# A nanobody against Bacteroidota single-stranded DNA-binding protein

Target sequence: MNIIGRLTQDAQVRTVSNDKQVVNFSVATNDSYKNKQGERVEQTTYFDCAYWLSAKVAKFLSKGTLVELSGRVSVRSWLGKDGEAHAGLNFHTSNIKFYGGGKDSKPADASPKAKDGKATNKGEDDDLPF

Starting nanobody: EVKLVESGGGLVQPGGSLRLSCAASGGIYTFDVMGWYRQTPGKQRDLVADIKNAGLFEYGDSVKGRFTISRDNTKNTVYLQMNSLKPEDTAVYYCARLILPFGYGPDAIKDYWGQGTQVTVSS

Computed backbone of the complex, before any changes:
């Protein structure tokens, strides 16, 4: 399952037992449609995301960052103190693609890899020793 | 090509101050984190401080309140103001730049490092 949305706050890195790290973040997805009266209706869905494969990525997961997430969704439900039913969406993230960083987005969102990563077929980006 | 040029290291007495500079070249990127790490012989590099364009800061516990990181985006330069220096701050200080291309994921993160500048705090 893939979702596209923006972070609601900066991601947090948590260390769990055995020195494993998890990156936790919340993603808001927005949808809009016109109702039968022609009025624009907006819906926001929030996903509580976890990513286990790299803590380094958290440095790029700031509030407003636009991401595409691949993974698995699950639902958590509970009763509040008022007796009302509540639900939360958990997203176990297997892959992340980065498209825009909130307020730190730059006009140069064209692909810079060809300019900076040397775009080599070897996958090397290090100028030394070559 | 991304290059990082550090300056501002040197010898200082305990309680003194130094200001490190790191000038970056190699273009403008949507996802770009710069910061400072330090290393003593026989140990791994430790985070000193980093900064995103949005002003999110991270500091190592041992330097909180004494060091300040800042960034001048017009010069693509990151500064580390080091105050109240202690002998345990003696290390080689490295500038780092982490770049992630638009439309890519974590496997595309590129790390760039400066050559290092020596900071020595000694009476």
């Amino acid at each position: 399952m893939n979702i596209i949305g923006r972070l609601t706050q900066d991601a947090q890195v948590r260390t769990v037992s055995n020195d494993k790290q998890v990156v936790n973040f919340s993603v808001a997805t927005n949808d809009s449609y016109k109702n039968k009266q022609g009025e624009r209706v907006e819906q926001t869905t929030y996903f509580d995301c976890a990513y286990w494969l790299s803590a380094k990525v958290a440095k790029f997961l700031s509030k407003g960052t636009l991401v595409e997430l691949s993974g698995r969704v699950s639902v958590r439900s509970w009763l509040g103190k008022d007796g009302e039913a509540h639900a939360g969406l958990n997203f176990h993230t297997s892959n992340i693609k980065f498209y825009g960083g909130g307020k730190d987005s730059k006009p140069a969102d064209a692909s810079p890899k060809a300019k900076d990563g040397k775009a080599t077929n070897k996958g090397e980006d290090d100028d030394l020793p070559f | 090509e991304v290059k990082l040029v550090e300056s501002g290291g040197g010898l200082v007495q305990p309680g003194g101050s130094l200001r490190l500079s790191c000038a970056a070249s190699g273009g403008i990127y949507t996802f770009d984190v710069m910061g400072w790490y330090r290393q003593t012989p026989g140990k791994q590099r430790d985070l000193v401080a980093d900064i995103k364009n949005a002003g999110l800061f991270e500091y190592g516990d041992s330097v909180k309140g004494r060091f300040t990181i800042s960034r001048d985006n017009t010069k693509n330069t990151v500064y580390l103001q080091m105050n109240s220096l202690k002998p345990e701050d003696t290390a080689v200080y490295y500038c780092a730049r982490l770049i992630l291309p638009f439309g890519y994921g974590p496997d595309a993160i590129k790390d760039y490092w400066g050559q290092g500048t020596q900071v020595t705090v000694s009476s």

The site on this single-stranded DNA-binding protein includes a helix bearing Lys56, Val57, Lys59 and Phe60, and a strand running from Ile96 to Gly100. The nanobody meets it with its three binding loops, CDR1, CDR2 and CDR3. Numbering is sequential along each chain and follows no antibody scheme.

All structures and effects on binding described here are computed, not measured. Each trial mutates the baseline, the best design so far, and mutations carry forward only where stated.

## CDR1 and its neighboring loops

What is the expected effect of T30K+N53T on binding? It is expected to diminish binding greatly. Binder Thr30 hydrogen-bonds to the backbone of target Ala108, while binder Asn53 has no consistent partner. The variant cannot be placed reliably on the target, and neither mutation can be singled out.

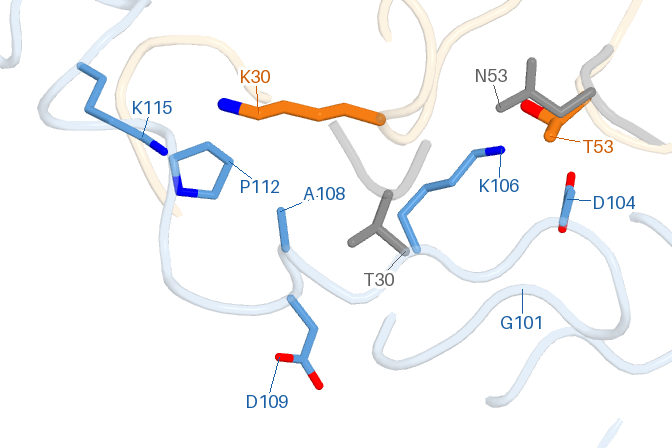
T30K+N53T is laid onto the baseline pose near target Asp104, Lys106 and Ala108, with old side chains gray, new ones orange and target residues blue. The close-ups each come from a single predicted structure, whose polar contacts are dashed; the description keeps to bonds found in a majority of the models.

If L56S+Y104K is introduced, does predicted binding go down? No, it goes up, and this variant becomes the baseline. Binder Leu56 only grazes target Asp10, whereas Ser56 hydrogen-bonds to target Asp104. Binder Lys104 keeps the backbone hydrogen bond that tyrosine made with target Phe98. The pose shifts, and binder Leu98 loses contact with target Phe60. This trial alone cannot apportion the credit.

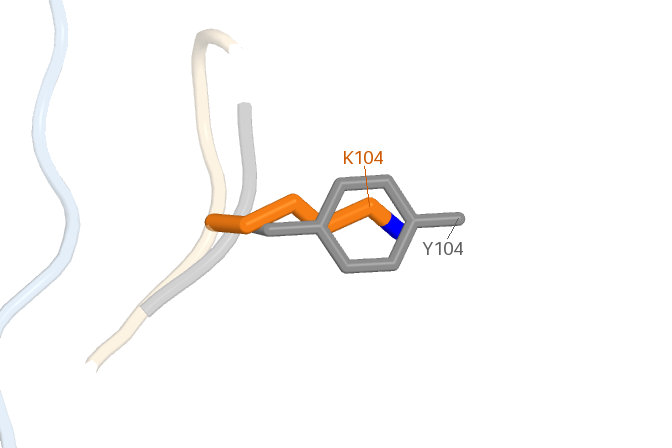
Y104K is shown with the old binder laid onto the new pose and no target residue close enough to draw.

Would F31L tighten or loosen the modelled grip on the target? Loosen it. Binder Phe31 lies against target Phe60, Thr65, Phe98, Tyr99, Gly100 and Ser105. In a shifted pose, leucine retains only Phe60, Phe98 and Gly100, suggesting that the broad ring covers this patch better.

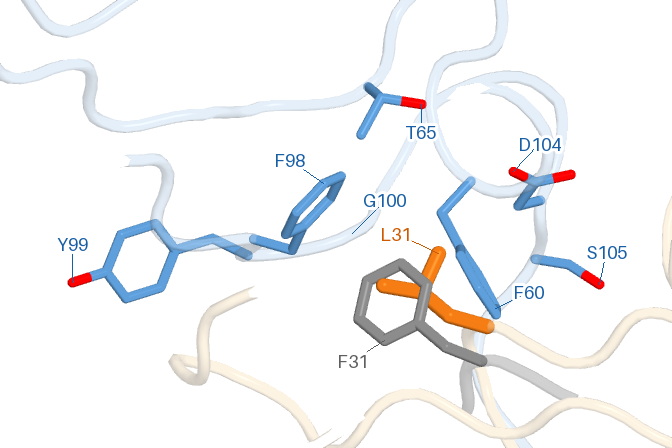
F31L is shown among target Phe60, Thr65, Phe98, Tyr99 and Gly100.

Assuming the F31V variant were built, would it beat the baseline? Probably not; it is predicted to fall short. Valine reaches only target Phe60 and Asp104, though the binder moves and its Leu98 regains Phe60. As with leucine, hydrophobicity without the ring's reach seems insufficient.

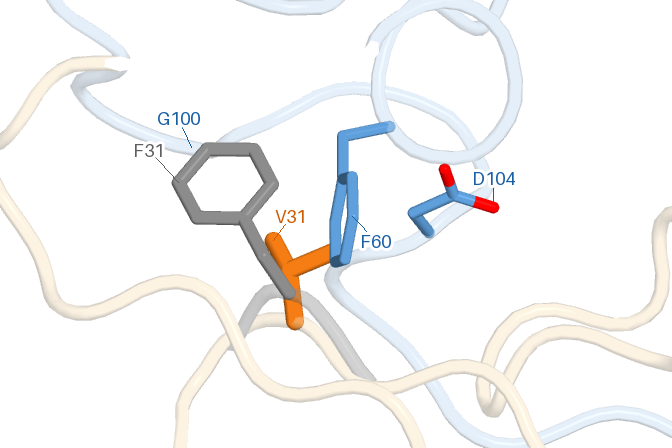
F31V is shown near target Phe60, Gly100 and Asp104, with the old binder laid onto the new pose.

## The strand edge and the CDR2 flank

Is the G103P variant predicted to bind less well than the baseline? Yes, far weaker binding is predicted. Binder Gly103 forms a backbone hydrogen bond with target Phe98, and the variant finds no dependable pose. Proline lacks an amide hydrogen and restricts the backbone, either of which could disrupt this pairing.

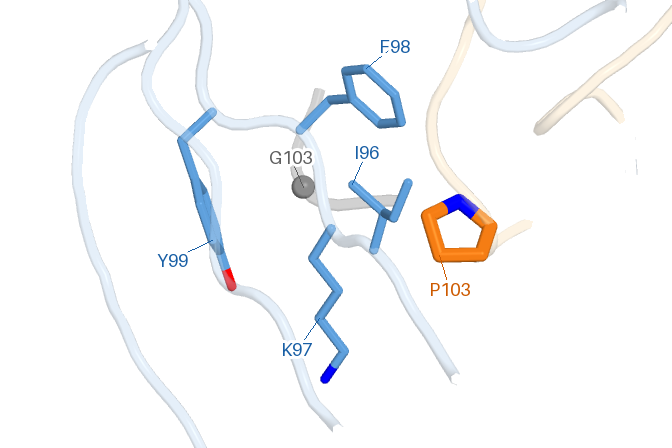
G103P is laid onto the baseline pose beside target Ile96, Lys97, Phe98 and Tyr99.

What effect is D50E expected to have on binding? Essentially none. Binder Asp50 forms a salt bridge with target Lys59. Glutamate keeps it and also rests against the lysine, so either length of acidic side chain seems to fit.

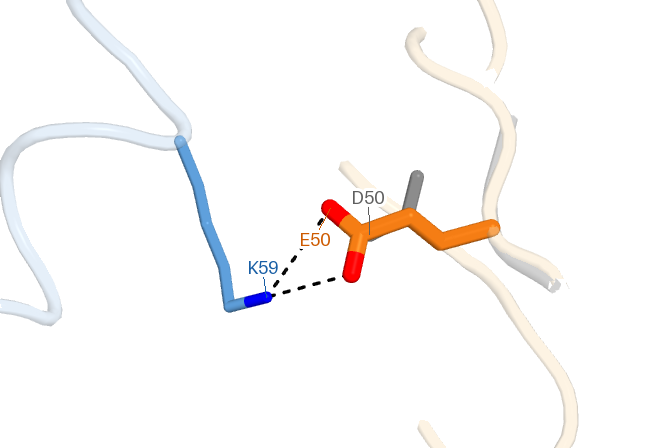
D50E is shown beside target Lys59, with the old binder laid onto the new pose.

With A54D+G103W, does predicted binding go down? Yes, it drops sharply. In the baseline, binder Ala54 touches target Asp104 and Lys106, and binder Gly103 pairs with the target strand. The variant has no trustworthy pose. Tryptophan may crowd the strand, or the new aspartate may repel Asp104, but their effects cannot be separated.

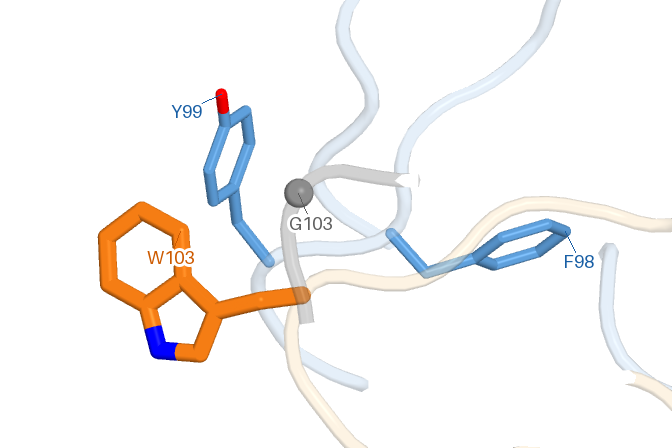
G103W is shown beside target Phe98 and Tyr99.

Would A54N tighten or loosen the computed grip? Neither, likely. Asparagine trades alanine's packing for glancing contact with target Gly102, Lys103 and Asp104. As the pose shifts, binder Leu98 gains target Phe60 and binder Phe31 loses target Tyr99, changes that may offset each other.

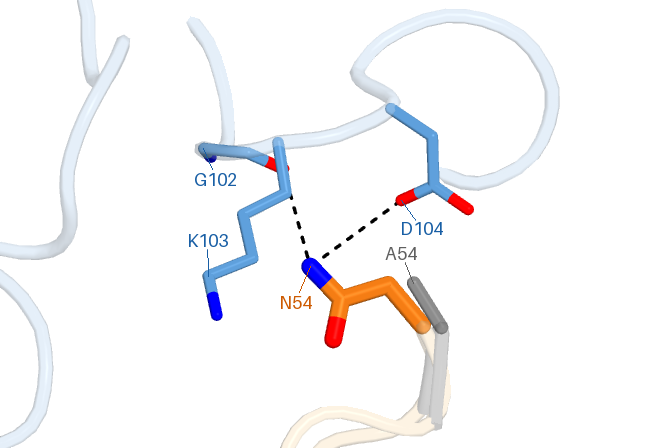
A54N is shown near target Gly102, Lys103 and Asp104, with the old binder laid onto the new pose.

## The hydrophobic face and its rim

If built, would the P106G variant outdo the baseline? Probably not; weaker binding is predicted. Binder Pro106 nestles against target Tyr51, Val57 and Ile96. Glycine instead makes a backbone hydrogen bond with Ile96, in a shifted pose that brings binder Leu98 onto target Phe60. These gains apparently cannot replace proline's nonpolar surface or its rigidity.

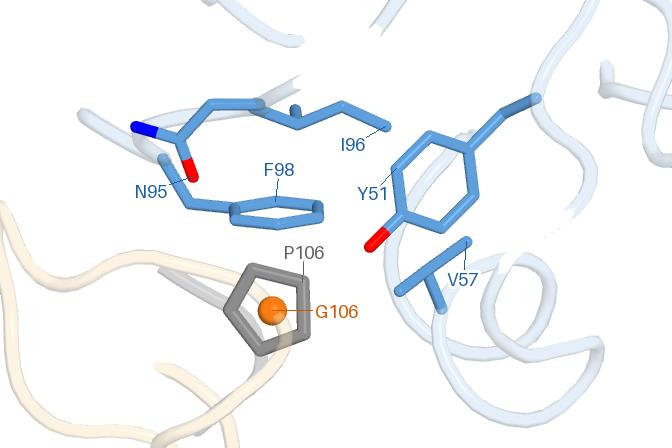
P106G is shown near target Tyr51, Val57 and Ile96.

Is weaker binding expected from F102Y? No, comparable binding is expected. Either ring rests on target Tyr99, and the added hydroxyl finds no evident partner. Binder Phe31 loses its own contact with Tyr99 at no apparent cost.

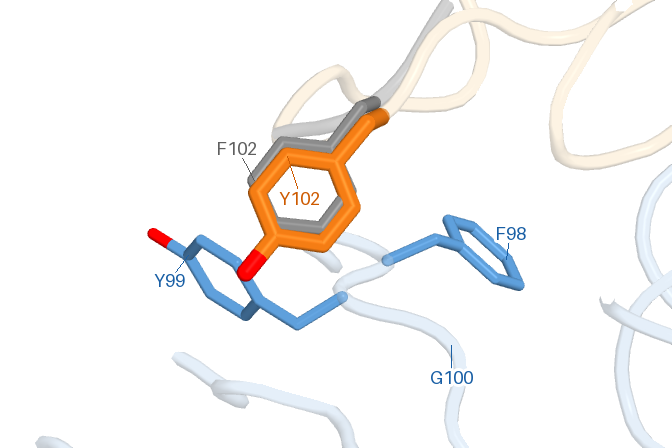
F102Y is shown beside target Phe98, Tyr99 and Gly100.

In short, how is G55K expected to affect binding? It should leave it about the same. Neither glycine nor lysine makes lasting contact with the target, which probably explains the tolerance, although the pose shifts and binder Leu98 picks up target Phe60.

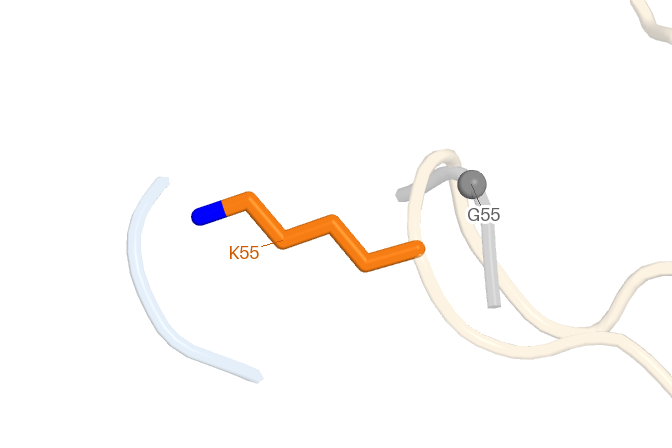
G55K is shown with the old binder laid onto the new pose and no target residue near enough to draw.

Does introducing S56H+L100Q lower predicted binding? Yes, it falls steeply. Binder Ser56 hydrogen-bonds to target Asp104, and binder Leu100 sits against target Phe60 and Phe98. The variant cannot be positioned with confidence. A polar glutamine against those rings is a plausible cause, but histidine may contribute.

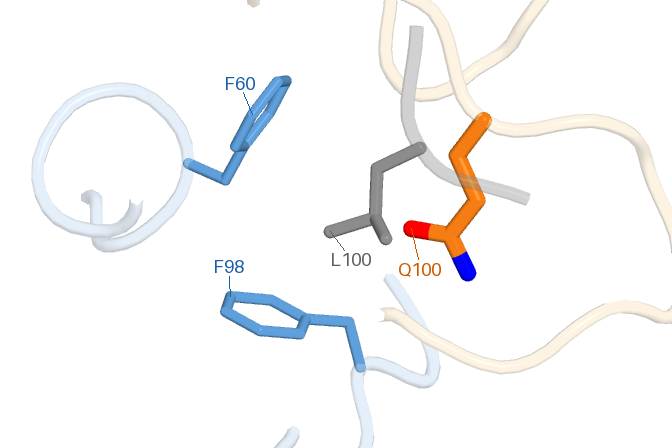
L100Q is laid onto the baseline pose beside target Phe60 and Phe98.

Would S56R strengthen or weaken the modelled hold? Probably neither. The pose shifts, and serine's hydrogen bond to target Asp104 gives way to a salt bridge with target Asp10, apparently an even exchange.

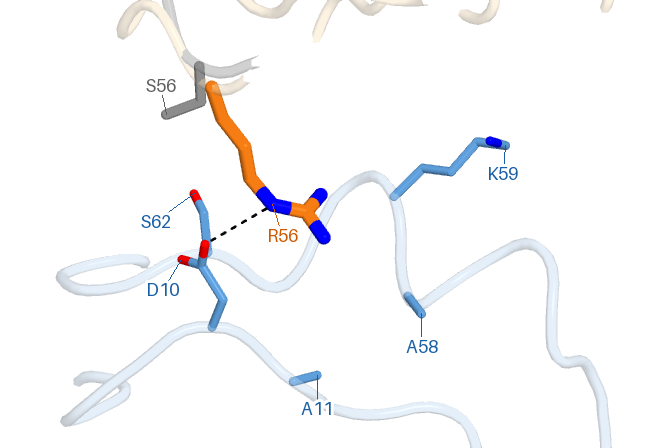
S56R is shown near target Asp10, Lys59 and Ser62, with the old binder laid onto the new pose.

Assuming F102V were made, would it beat the baseline in predicted binding? Most likely, yes, and it becomes the new baseline. Valine contacts target Tyr99 as phenylalanine does, so the contacts alone do not explain the gain. The pose shifts, and a smaller side chain may let the loop settle more comfortably.

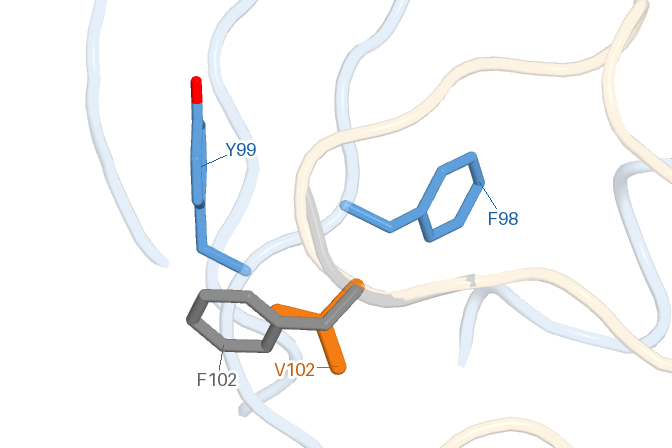
F102V is shown beside target Phe98 and Tyr99, with the old binder laid onto the new pose.

## The polar patch facing CDR2

Is the S56L variant expected to bind less well? No, similar binding is predicted. In a shifted pose, leucine gives up the hydrogen bond to target Asp104 and leans on target Asp10 and Ser62. Since this restores the starting residue at no clear cost, Y104K may account for the earlier paired gain, though the baseline has since changed.

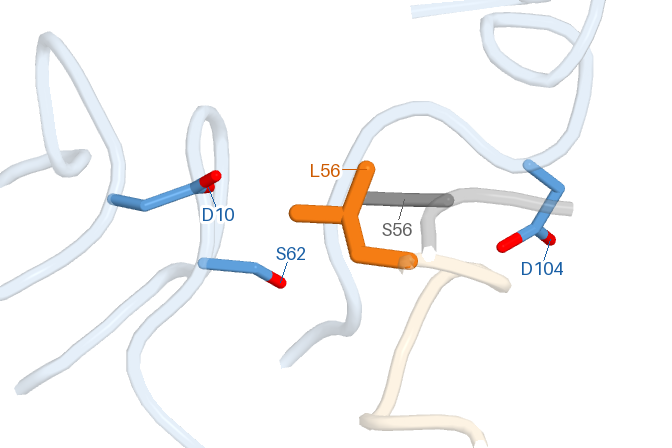
S56L is shown near target Asp10, Ser62 and Asp104.

What is the expected effect of K52N? It is expected to enhance binding, and it is carried forward. Binder Lys52 hydrogen-bonds to target Ser62. Asparagine keeps that partner and adds the backbone of target Lys59, while the shifted pose lets binder Ser56 hydrogen-bond to target Asp10 and Ser62. A short, neutral amide may suit the surroundings of Lys59 better than another positive charge.

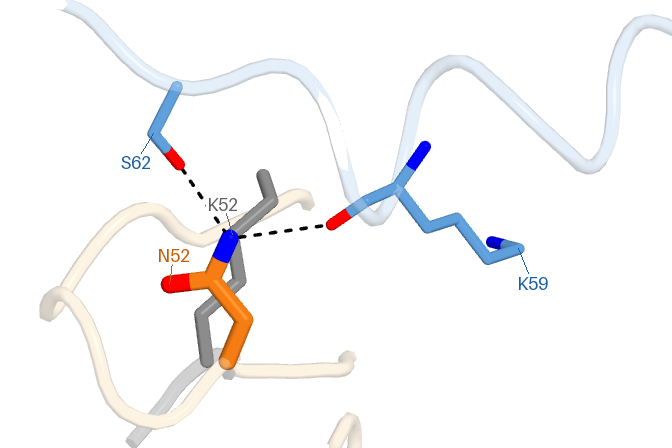
K52N is shown beside target Lys59 and Ser62, with the old binder laid onto the new pose.

## The whole interface

The best design carries K52N+L56S+F102V+Y104K. Its predicted binding is far better than that of the starting nanobody, with moderate confidence in the modelled interface.

Final nanobody: EVKLVESGGGLVQPGGSLRLSCAASGGIYTFDVMGWYRQTPGKQRDLVADINNAGSFEYGDSVKGRFTISRDNTKNTVYLQMNSLKPEDTAVYYCARLILPVGKGPDAIKDYWGQGTQVTVSS

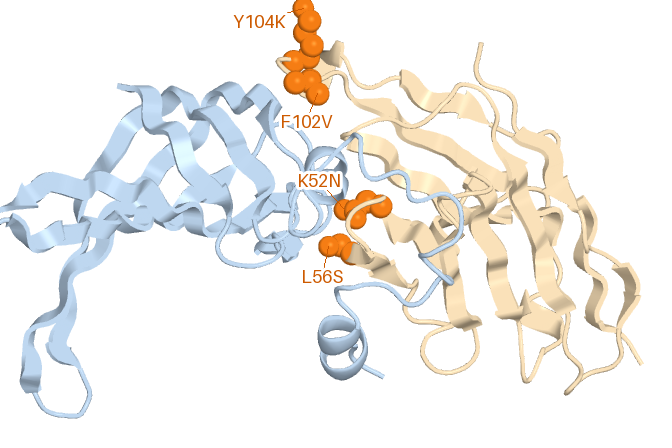
The final complex shows the target in pale blue and the binder in pale orange, with the side chains of K52N+L56S+F102V+Y104K as orange spheres.

The predictions favor a hydrophobic core: binder Phe31 and Leu100 over target Phe60 and Phe98, Pro106 against target Tyr51 and Val57, and a compact Val102 on target Tyr99. Binder Gly103 and Lys104 pair with the target strand through their backbones.

Around this core, they favor a neutral hydrogen-bonding asparagine at binder position 52 and accept either acidic residue at 50, facing target Lys59. Binder positions 54 to 56 tolerate the single mutations tried. The model also retains salt bridges from binder Glu58 to target Lys59 and from binder Asp111 to target Lys56, along with packing by binder Val33, Leu98 and Ile109, though no trial mutates these.

The predictions argue against smaller aliphatic side chains at binder position 31, glycine at 106 and proline at 103. Bulk at 103, polarity at 100 and mutations at 30 and 53 also look risky, but that evidence comes only from paired mutations.